User: The target is an IstB-like ATP-binding domain-containing protein from Deinococci, possibly just one domain of it: MEDTKLLRSLSDGQWIQDKRGVIITGPTGVDKAFIGCALAHQACRQGHTAQYAQTGRLLQELTLAKGDGRYLKLLAGLARVQVLILDDWGLDLPTAGGRRILLEILDDRYERASTIITSQFPTTDWHTNLGDPTLADAILDRVLHHAYRIELKGDGLRKKPSRLTAKTPELLE

The starting design is a 65-residue minibinder: SMSREEGIEYAKELLQELKKDNSSETALEFGFAVFKTFFSDGELSDEEEAQFDEFKDEFQELLNQ

How does it sit on the target?

Model: The prediction gives this helical binder no reliable placement. All structures and outcomes here are computed, and none has been confirmed by experiment.

User: The first variant makes L28F and F32Y in the binder's second helix. What does that do to the strength of the complex?

Model: With no settled pose, the old residues have no contacts to describe. The pair greatly strengthens the predicted complex and becomes the parent, the design that edits build on and are compared with. Binder Phe28 nestles among target Cys37, Ala40, His41, Cys44 and strand residues Ala50 to Tyr52, while binder Tyr32 lies against target Leu7, Ala38, His41 and Gln42. The rings plausibly anchor the helix together, though their contributions can't be separated.

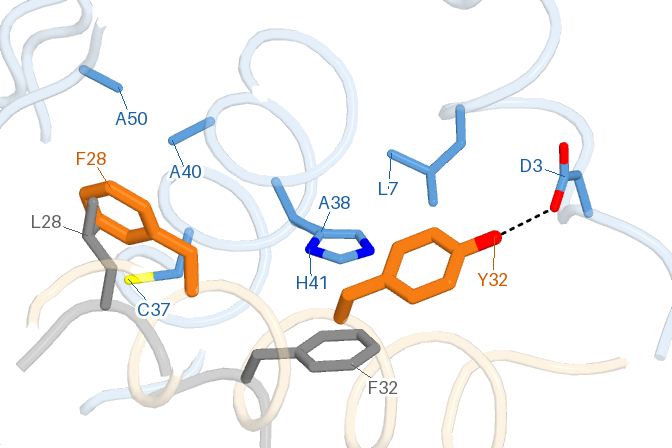
L28F and F32Y, with old side chains gray, new ones orange, and target residues including Leu7, Cys37 and His41 blue. The close-ups each come from a single predicted structure, whose polar contacts are dashed; the discussion ignores those that don't recur across predictions.

User: Binder Phe38, late in that helix, has no consistent target contact. Would F38L be a gain or a loss for binding?

Model: A large predicted loss, so the parent stays. Leucine finds no steady partner either, the binder shifts, and its Phe39 leaves target Asp31. The ring may support the binder's own shape, but direct contacts don't explain the result.

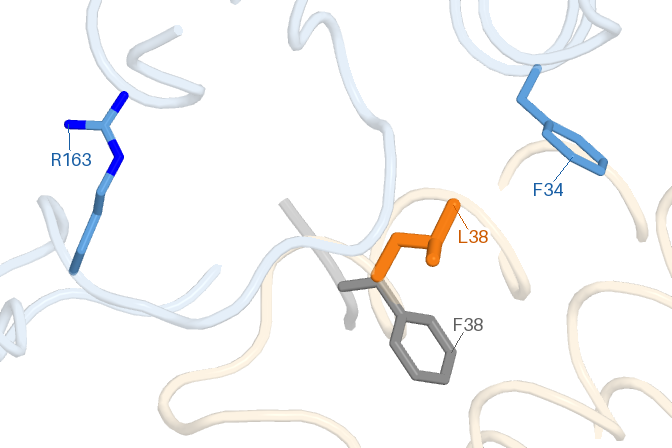
F38L, shown with target Phe34 and Arg163.

User: Also in the second helix, binder Ser24 has no regular partner, while Phe35 rests on target Leu6, Leu7, Ile35 and Ala38. Does a variant with S24D and F35Y outperform the parent?

Model: It does in the prediction, and both edits carry forward. Binder Asp24 hydrogen-bonds to the backbone of target Tyr52. Binder Tyr35 keeps most of the old packing and adds a hydrogen bond to target Thr4, and binder Phe59 now reaches target Ala33. Adding polar bonds while retaining a ring on the nonpolar patch probably helps, though either edit could be responsible.

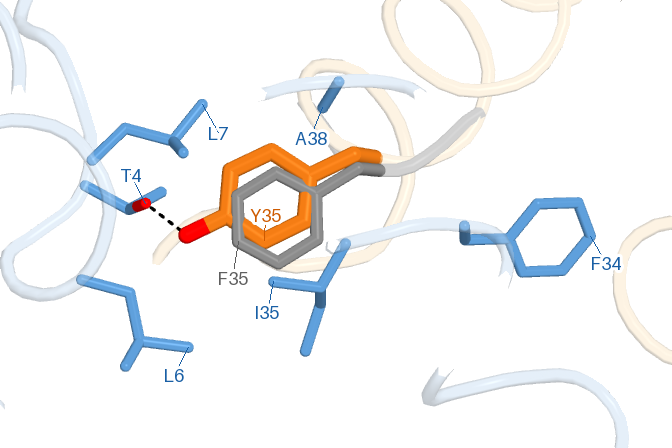
F35Y amid target Thr4, Leu7, Ile35 and Ala38.

User: Binder Ser1, at the chain's tip, touches target Met1, and binder Tyr32 meets target Ala38, His41 and Gln42. Do S1V and Y32Q make a better binder?

Model: No, a much worse one as modelled, and both are dropped. The binder no longer has a dependable placement. Losing a broad ring against the target helix is a likely cause, but S1V may contribute.

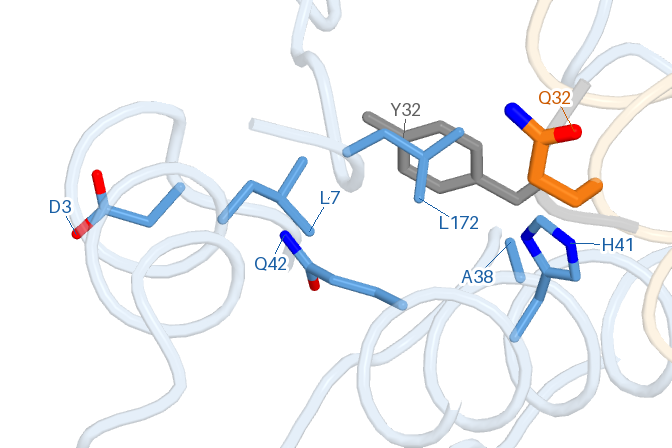
Y32Q, with target residues including Ala38, His41 and Gln42.

User: Binder Tyr35 bonds to target Thr4 and covers Leu7, Ile35 and Ala38. In the binder's loop, Gly42 bonds through its backbone to target Arg163. What is the expected outcome of Y35M with G42D?

Model: Binding is likely impaired, so the parent stands. In a shifted pose, binder Met35 touches target Phe34, Ile35, Ala38, Leu157 and Leu172, while binder Asp42 holds nothing steadily. Methionine lacks tyrosine's hydroxyl and aspartate restricts a loop more than glycine does, so either could unsettle this end of the interface.

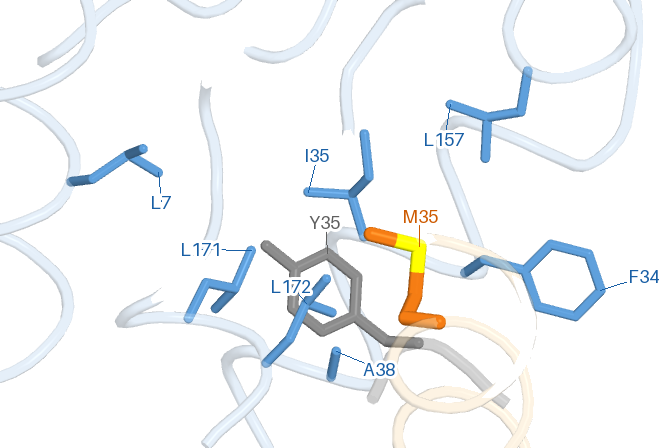
Y35M near target Phe34, Ile35, Ala38, Leu157 and Leu172.

User: In the binder's third helix, Lys56 lies on target Val30 and Phe34, forms a salt bridge with Asp31 and bonds to the Ser162 backbone. Binder Phe59 covers target Val30, Ala33, Phe34 and Cys37. What do K56P and F59N do to the complex?

Model: They sharply weaken predicted binding and are discarded. No trustworthy pose remains. Proline removes the charge and tends to break helices, while asparagine poorly replaces a ring on a nonpolar surface, so both are plausible causes.

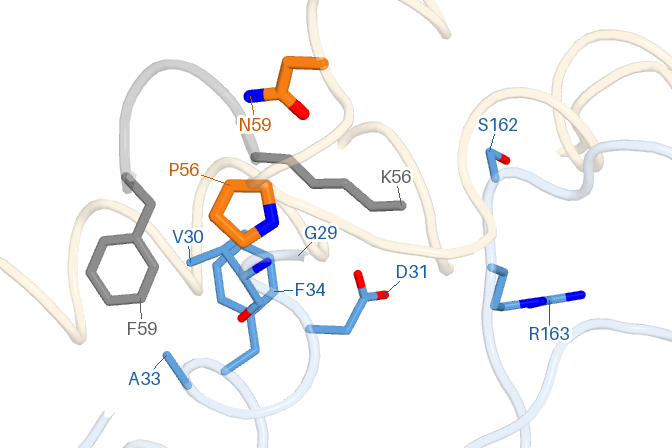
K56P and F59N laid onto the parent's pose, by target Val30, Asp31, Ala33, Phe34 and Ser162.

User: In the current parent, the backbone of binder Phe38 bonds to target Arg163. Would F38L be a gain or a loss in this setting?

Model: Again a large computed loss, and phenylalanine stays. Binder Leu38 only grazes target Leu157, and binder Tyr35 stops packing against target Thr4. Leucine has the same backbone groups to offer, so I infer that the ring matters indirectly, perhaps by positioning the helix end.

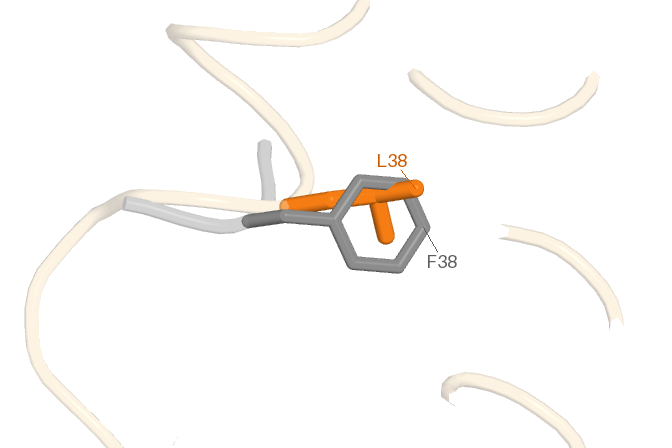
F38L, with no target residue near enough to be drawn.

User: Binder Ala27, early in the second helix, just brushes target Cys37. Is it correct that A27K outperforms the parent?

Model: Correct, it is predicted to bind better and becomes the parent. Binder Lys27 lies against target Tyr52, although binder Tyr35 loses its packing with target Thr4. Lysine's long hydrocarbon stem probably reaches an aromatic surface that alanine cannot; no salt bridge appears for it.

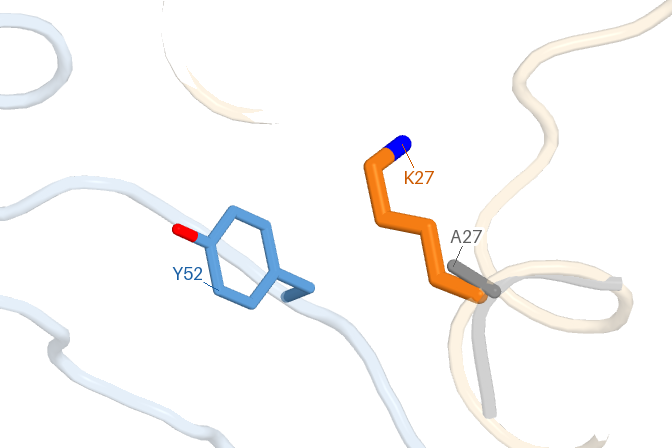
A27K beside target Tyr52.

User: On the third helix, binder Glu49 touches target Ser162. Binder Leu63 meets target Tyr52, with backbone bonds to Gln54 and Arg57. Do E49Y and L63F make a better binder?

Model: No, a far worse one by prediction, so neither is kept. Binder Tyr49 meets target Arg158, and binder Phe63 retains target Tyr52 but loses both backbone bonds. The pose moves, and binder Phe38 and Ser40 release target Arg163. One or both rings may be too bulky for the earlier fit.

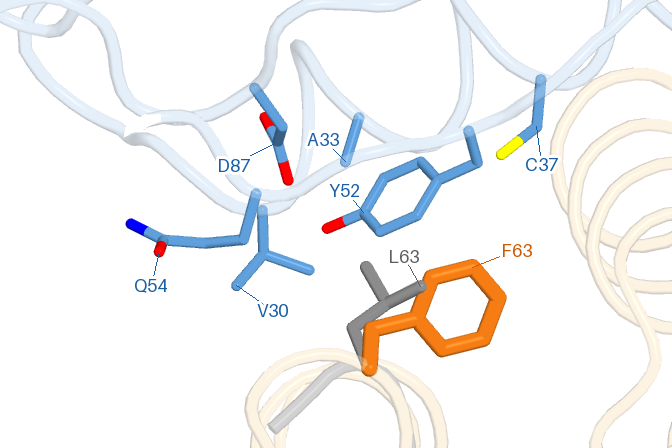
L63F, with target residues including Tyr52 and Gln54.

User: Binder Glu29, in the second helix, leans on target His41, and the binder's loop residue Phe39 on target Asp3 and Asp31. What should I expect from E29H with F39G?

Model: Binding is likely comparable, and the parent is retained. Binder His29 still meets target His41, while binder Gly39 skims target Asp3 and Leu157. The backbone bond of binder Phe38 switches from target Arg163 to Arg158. Neither old side chain seems essential, unless the edits offset each other.

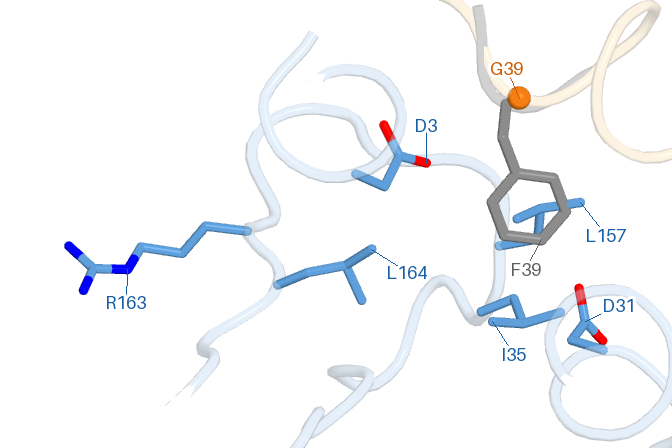
F39G near target Asp3, Asp31 and Leu157.

User: Binder Phe38 has its backbone bond to target Arg163, and binder Phe59 covers target Val30, Ala33, Phe34 and Cys37. What do F38H and F59Y do to the strength of the complex?

Model: They weaken it greatly in the model and are set aside. Binder His38 has no lasting contact, and binder Tyr59 keeps only target Val30 and Phe34. Both edits add polarity where a nonpolar ring may be preferred. Since position 38 is already sensitive, the tyrosine can't be singled out.

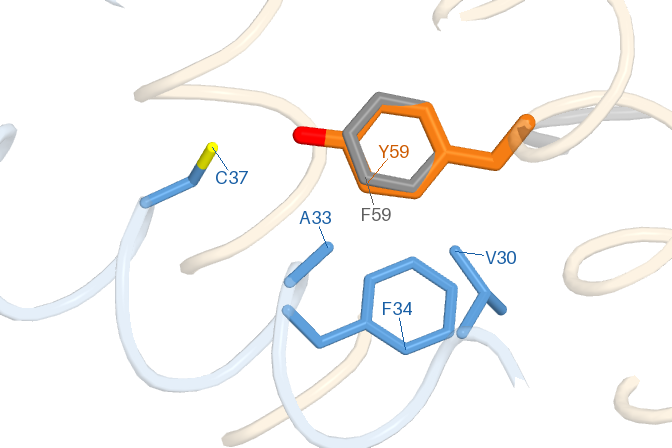
F59Y with target Val30, Ala33, Phe34 and Cys37.

User: Binder Phe28 fills the pocket between the target's Cys37 to Cys44 stretch and its Ala50 to Tyr52 strand, reaching Ile85. Would F28Y be a gain or a loss?

Model: A large predicted loss, so Phe28 remains. Tyrosine adds hydrogen bonds to the backbone of target Gln51 and Tyr52 but loses Ile85, and binder Asp24 loses its hold on target Tyr52. The hydroxyl probably keeps the ring from seating as deeply and may displace Asp24. New hydrogen bonds need not repay what they disrupt.

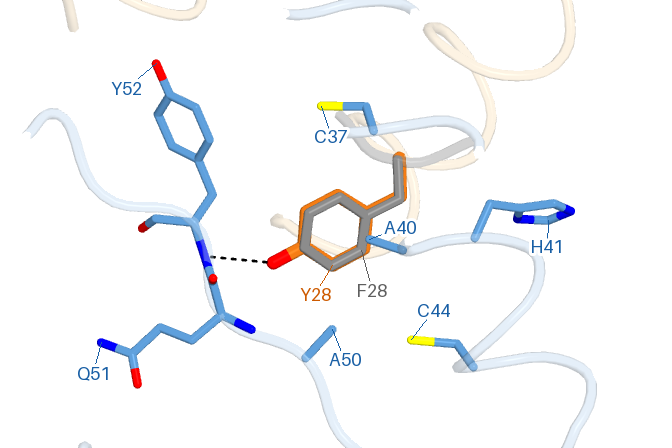
F28Y among target Cys37, His41, Cys44, Gln51 and Tyr52.

User: Binder Gly31, midway along the second helix, lightly touches target Phe34, Cys37 and Ala38. The binder's terminal Gln65 makes a backbone bond to target Arg57. Does G31Y with Q65R outperform the parent?

Model: No, it is predicted to fall far short, with no convincing placement, and is dropped. Glycine probably lets the binder and target helices approach closely, leaving no room for tyrosine, although Q65R isn't ruled out.

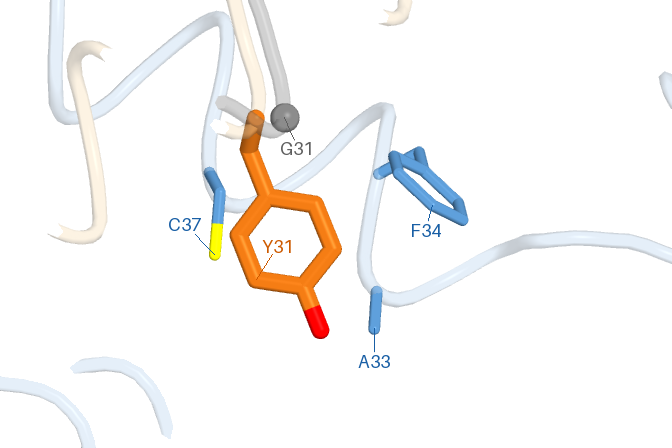
G31Y with target Ala33, Phe34 and Cys37.

User: The binder's loop residue Asp41 touches target Met1 and bonds to its backbone, near the similarly charged target Asp3. Binder Phe55, in the third helix, grazes target Phe34. Do D41E and F55V improve the binder?

Model: No, modelled binding is worse, and the parent holds. Neither new residue keeps a steady contact, and binder Phe30 leaves target Phe34. Glutamate may be too long for the loop's hydrogen bond, or valine, smaller and less suited to helices, may loosen the binder's fold.

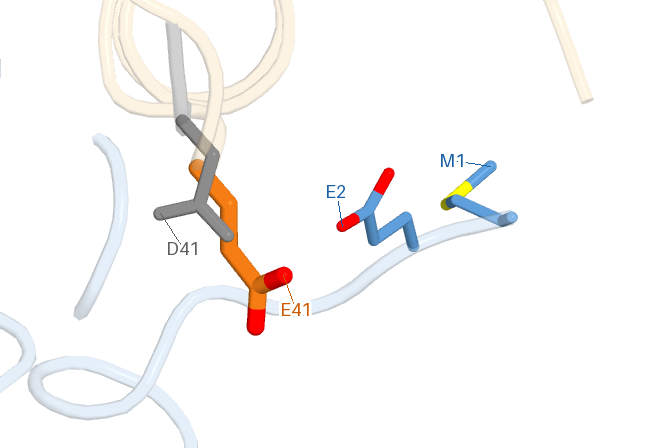
D41E beside target Met1 and Glu2.

User: Binder Tyr35 now bonds to the backbone of target Asp3 and lies against Asp3, Leu7, Ile35 and Ala38. Binder Phe39 touches target Asp3 and Asp31. What is expected of Y35V with F39G?

Model: Binding is likely much impaired, so neither carries forward. The prediction can't place the binder with confidence. F39G is tolerated alongside E29H, which suggests that valine is too short to replace the ring, though losing both rings together may also matter.

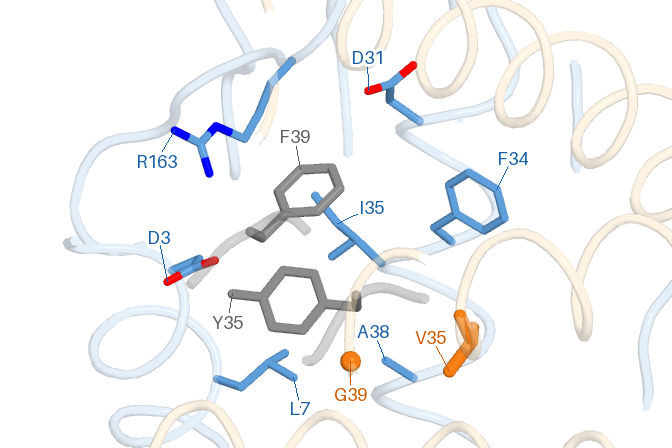
Y35V and F39G laid onto the parent's pose, by target Asp3, Leu7, Asp31, Ile35 and Ala38.

User: Binder Asp57, in the third helix, has no persistent target contact. What does D57G do to the complex?

Model: Nothing notable to its predicted strength, and the parent is unchanged. Glycine also has no steady partner, though contacts reshuffle around target Met1, Asp3 and Leu7. This position probably lies outside the working interface.

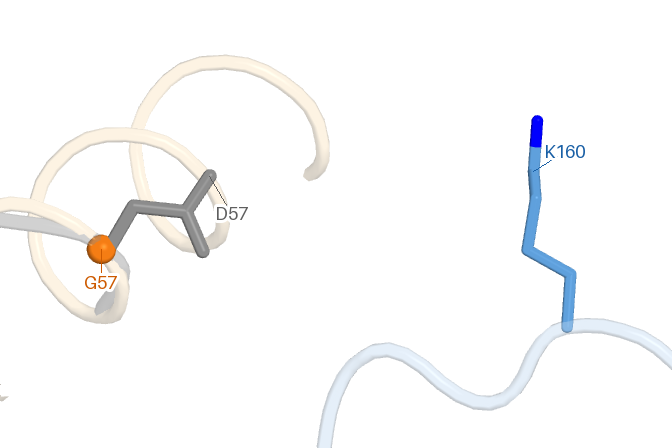
D57G, shown with target Lys160.

User: Binder Lys27 rests on target Tyr52, and binder Phe39 on target Asp3 and Asp31. Would K27R with F39L be a gain or a loss?

Model: A predicted loss, so both are left out. Binder Arg27 touches target Cys37 as well as Tyr52, binder Leu39 moves to target Leu157, and binder Phe38 and Ser40 lose their backbone bonds to target Arg163. The rearranged loop contacts may outweigh the added packing, but neither edit is isolated.

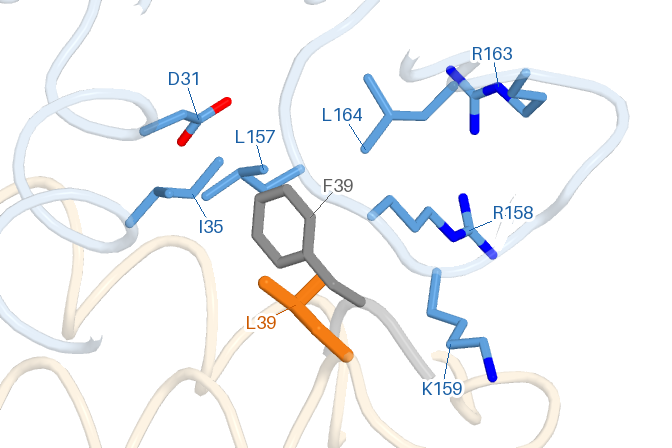
F39L near target Asp31, Leu157 and Arg163.

User: Which design is best overall?

Model: The one carrying S24D, A27K, L28F, F32Y and F35Y: SMSREEGIEYAKELLQELKKDNSDETKFEFGYAVYKTFFSDGELSDEEEAQFDEFKDEFQELLNQ

It has a confidently modelled interface and is predicted to bind far better than the start.

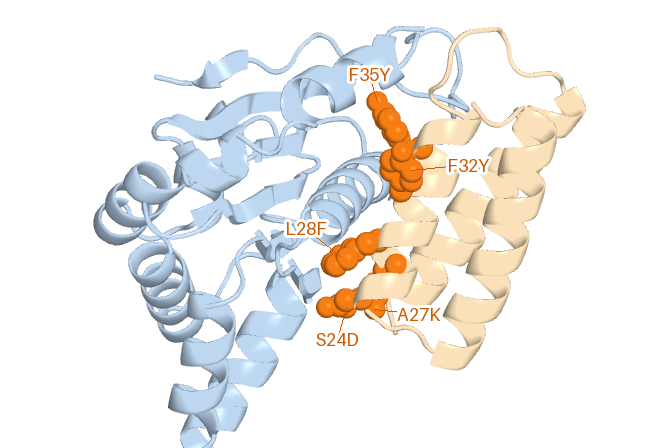
The whole final complex, with the target pale blue, the binder pale orange and side chains that differ from the start as orange spheres.

User: What does this target want from a binder?

Model: The predictions favor a row of aromatic side chains on the binder's second helix: phenylalanine at 28 for the pocket reaching target Ile85, tyrosine at 32 against target His41 and Gln42, and tyrosine at 35 over target Leu7, Ile35 and Ala38. Around target Tyr52, they favor a long lysine at binder position 27 and a hydrogen-bond acceptor such as aspartate at 24.

On the third helix, the favored design sets binder Lys56 against target Asp31, binder Phe59 on the nonpolar patch around target Phe34, and binder Leu63 by target Tyr52. Support for these, as for binder positions 24, 32 and 35, comes from paired edits.

Binder position 57 looks tolerant, as 29 and 39 may be. The predictions argue against a hydroxyl on the ring at 28 and against replacing Phe38, even though its contact is through the backbone. More tentatively, they disfavor bulk at 31 or 63, proline at 56, polarity at 59, and removing the rings at 32 and 35.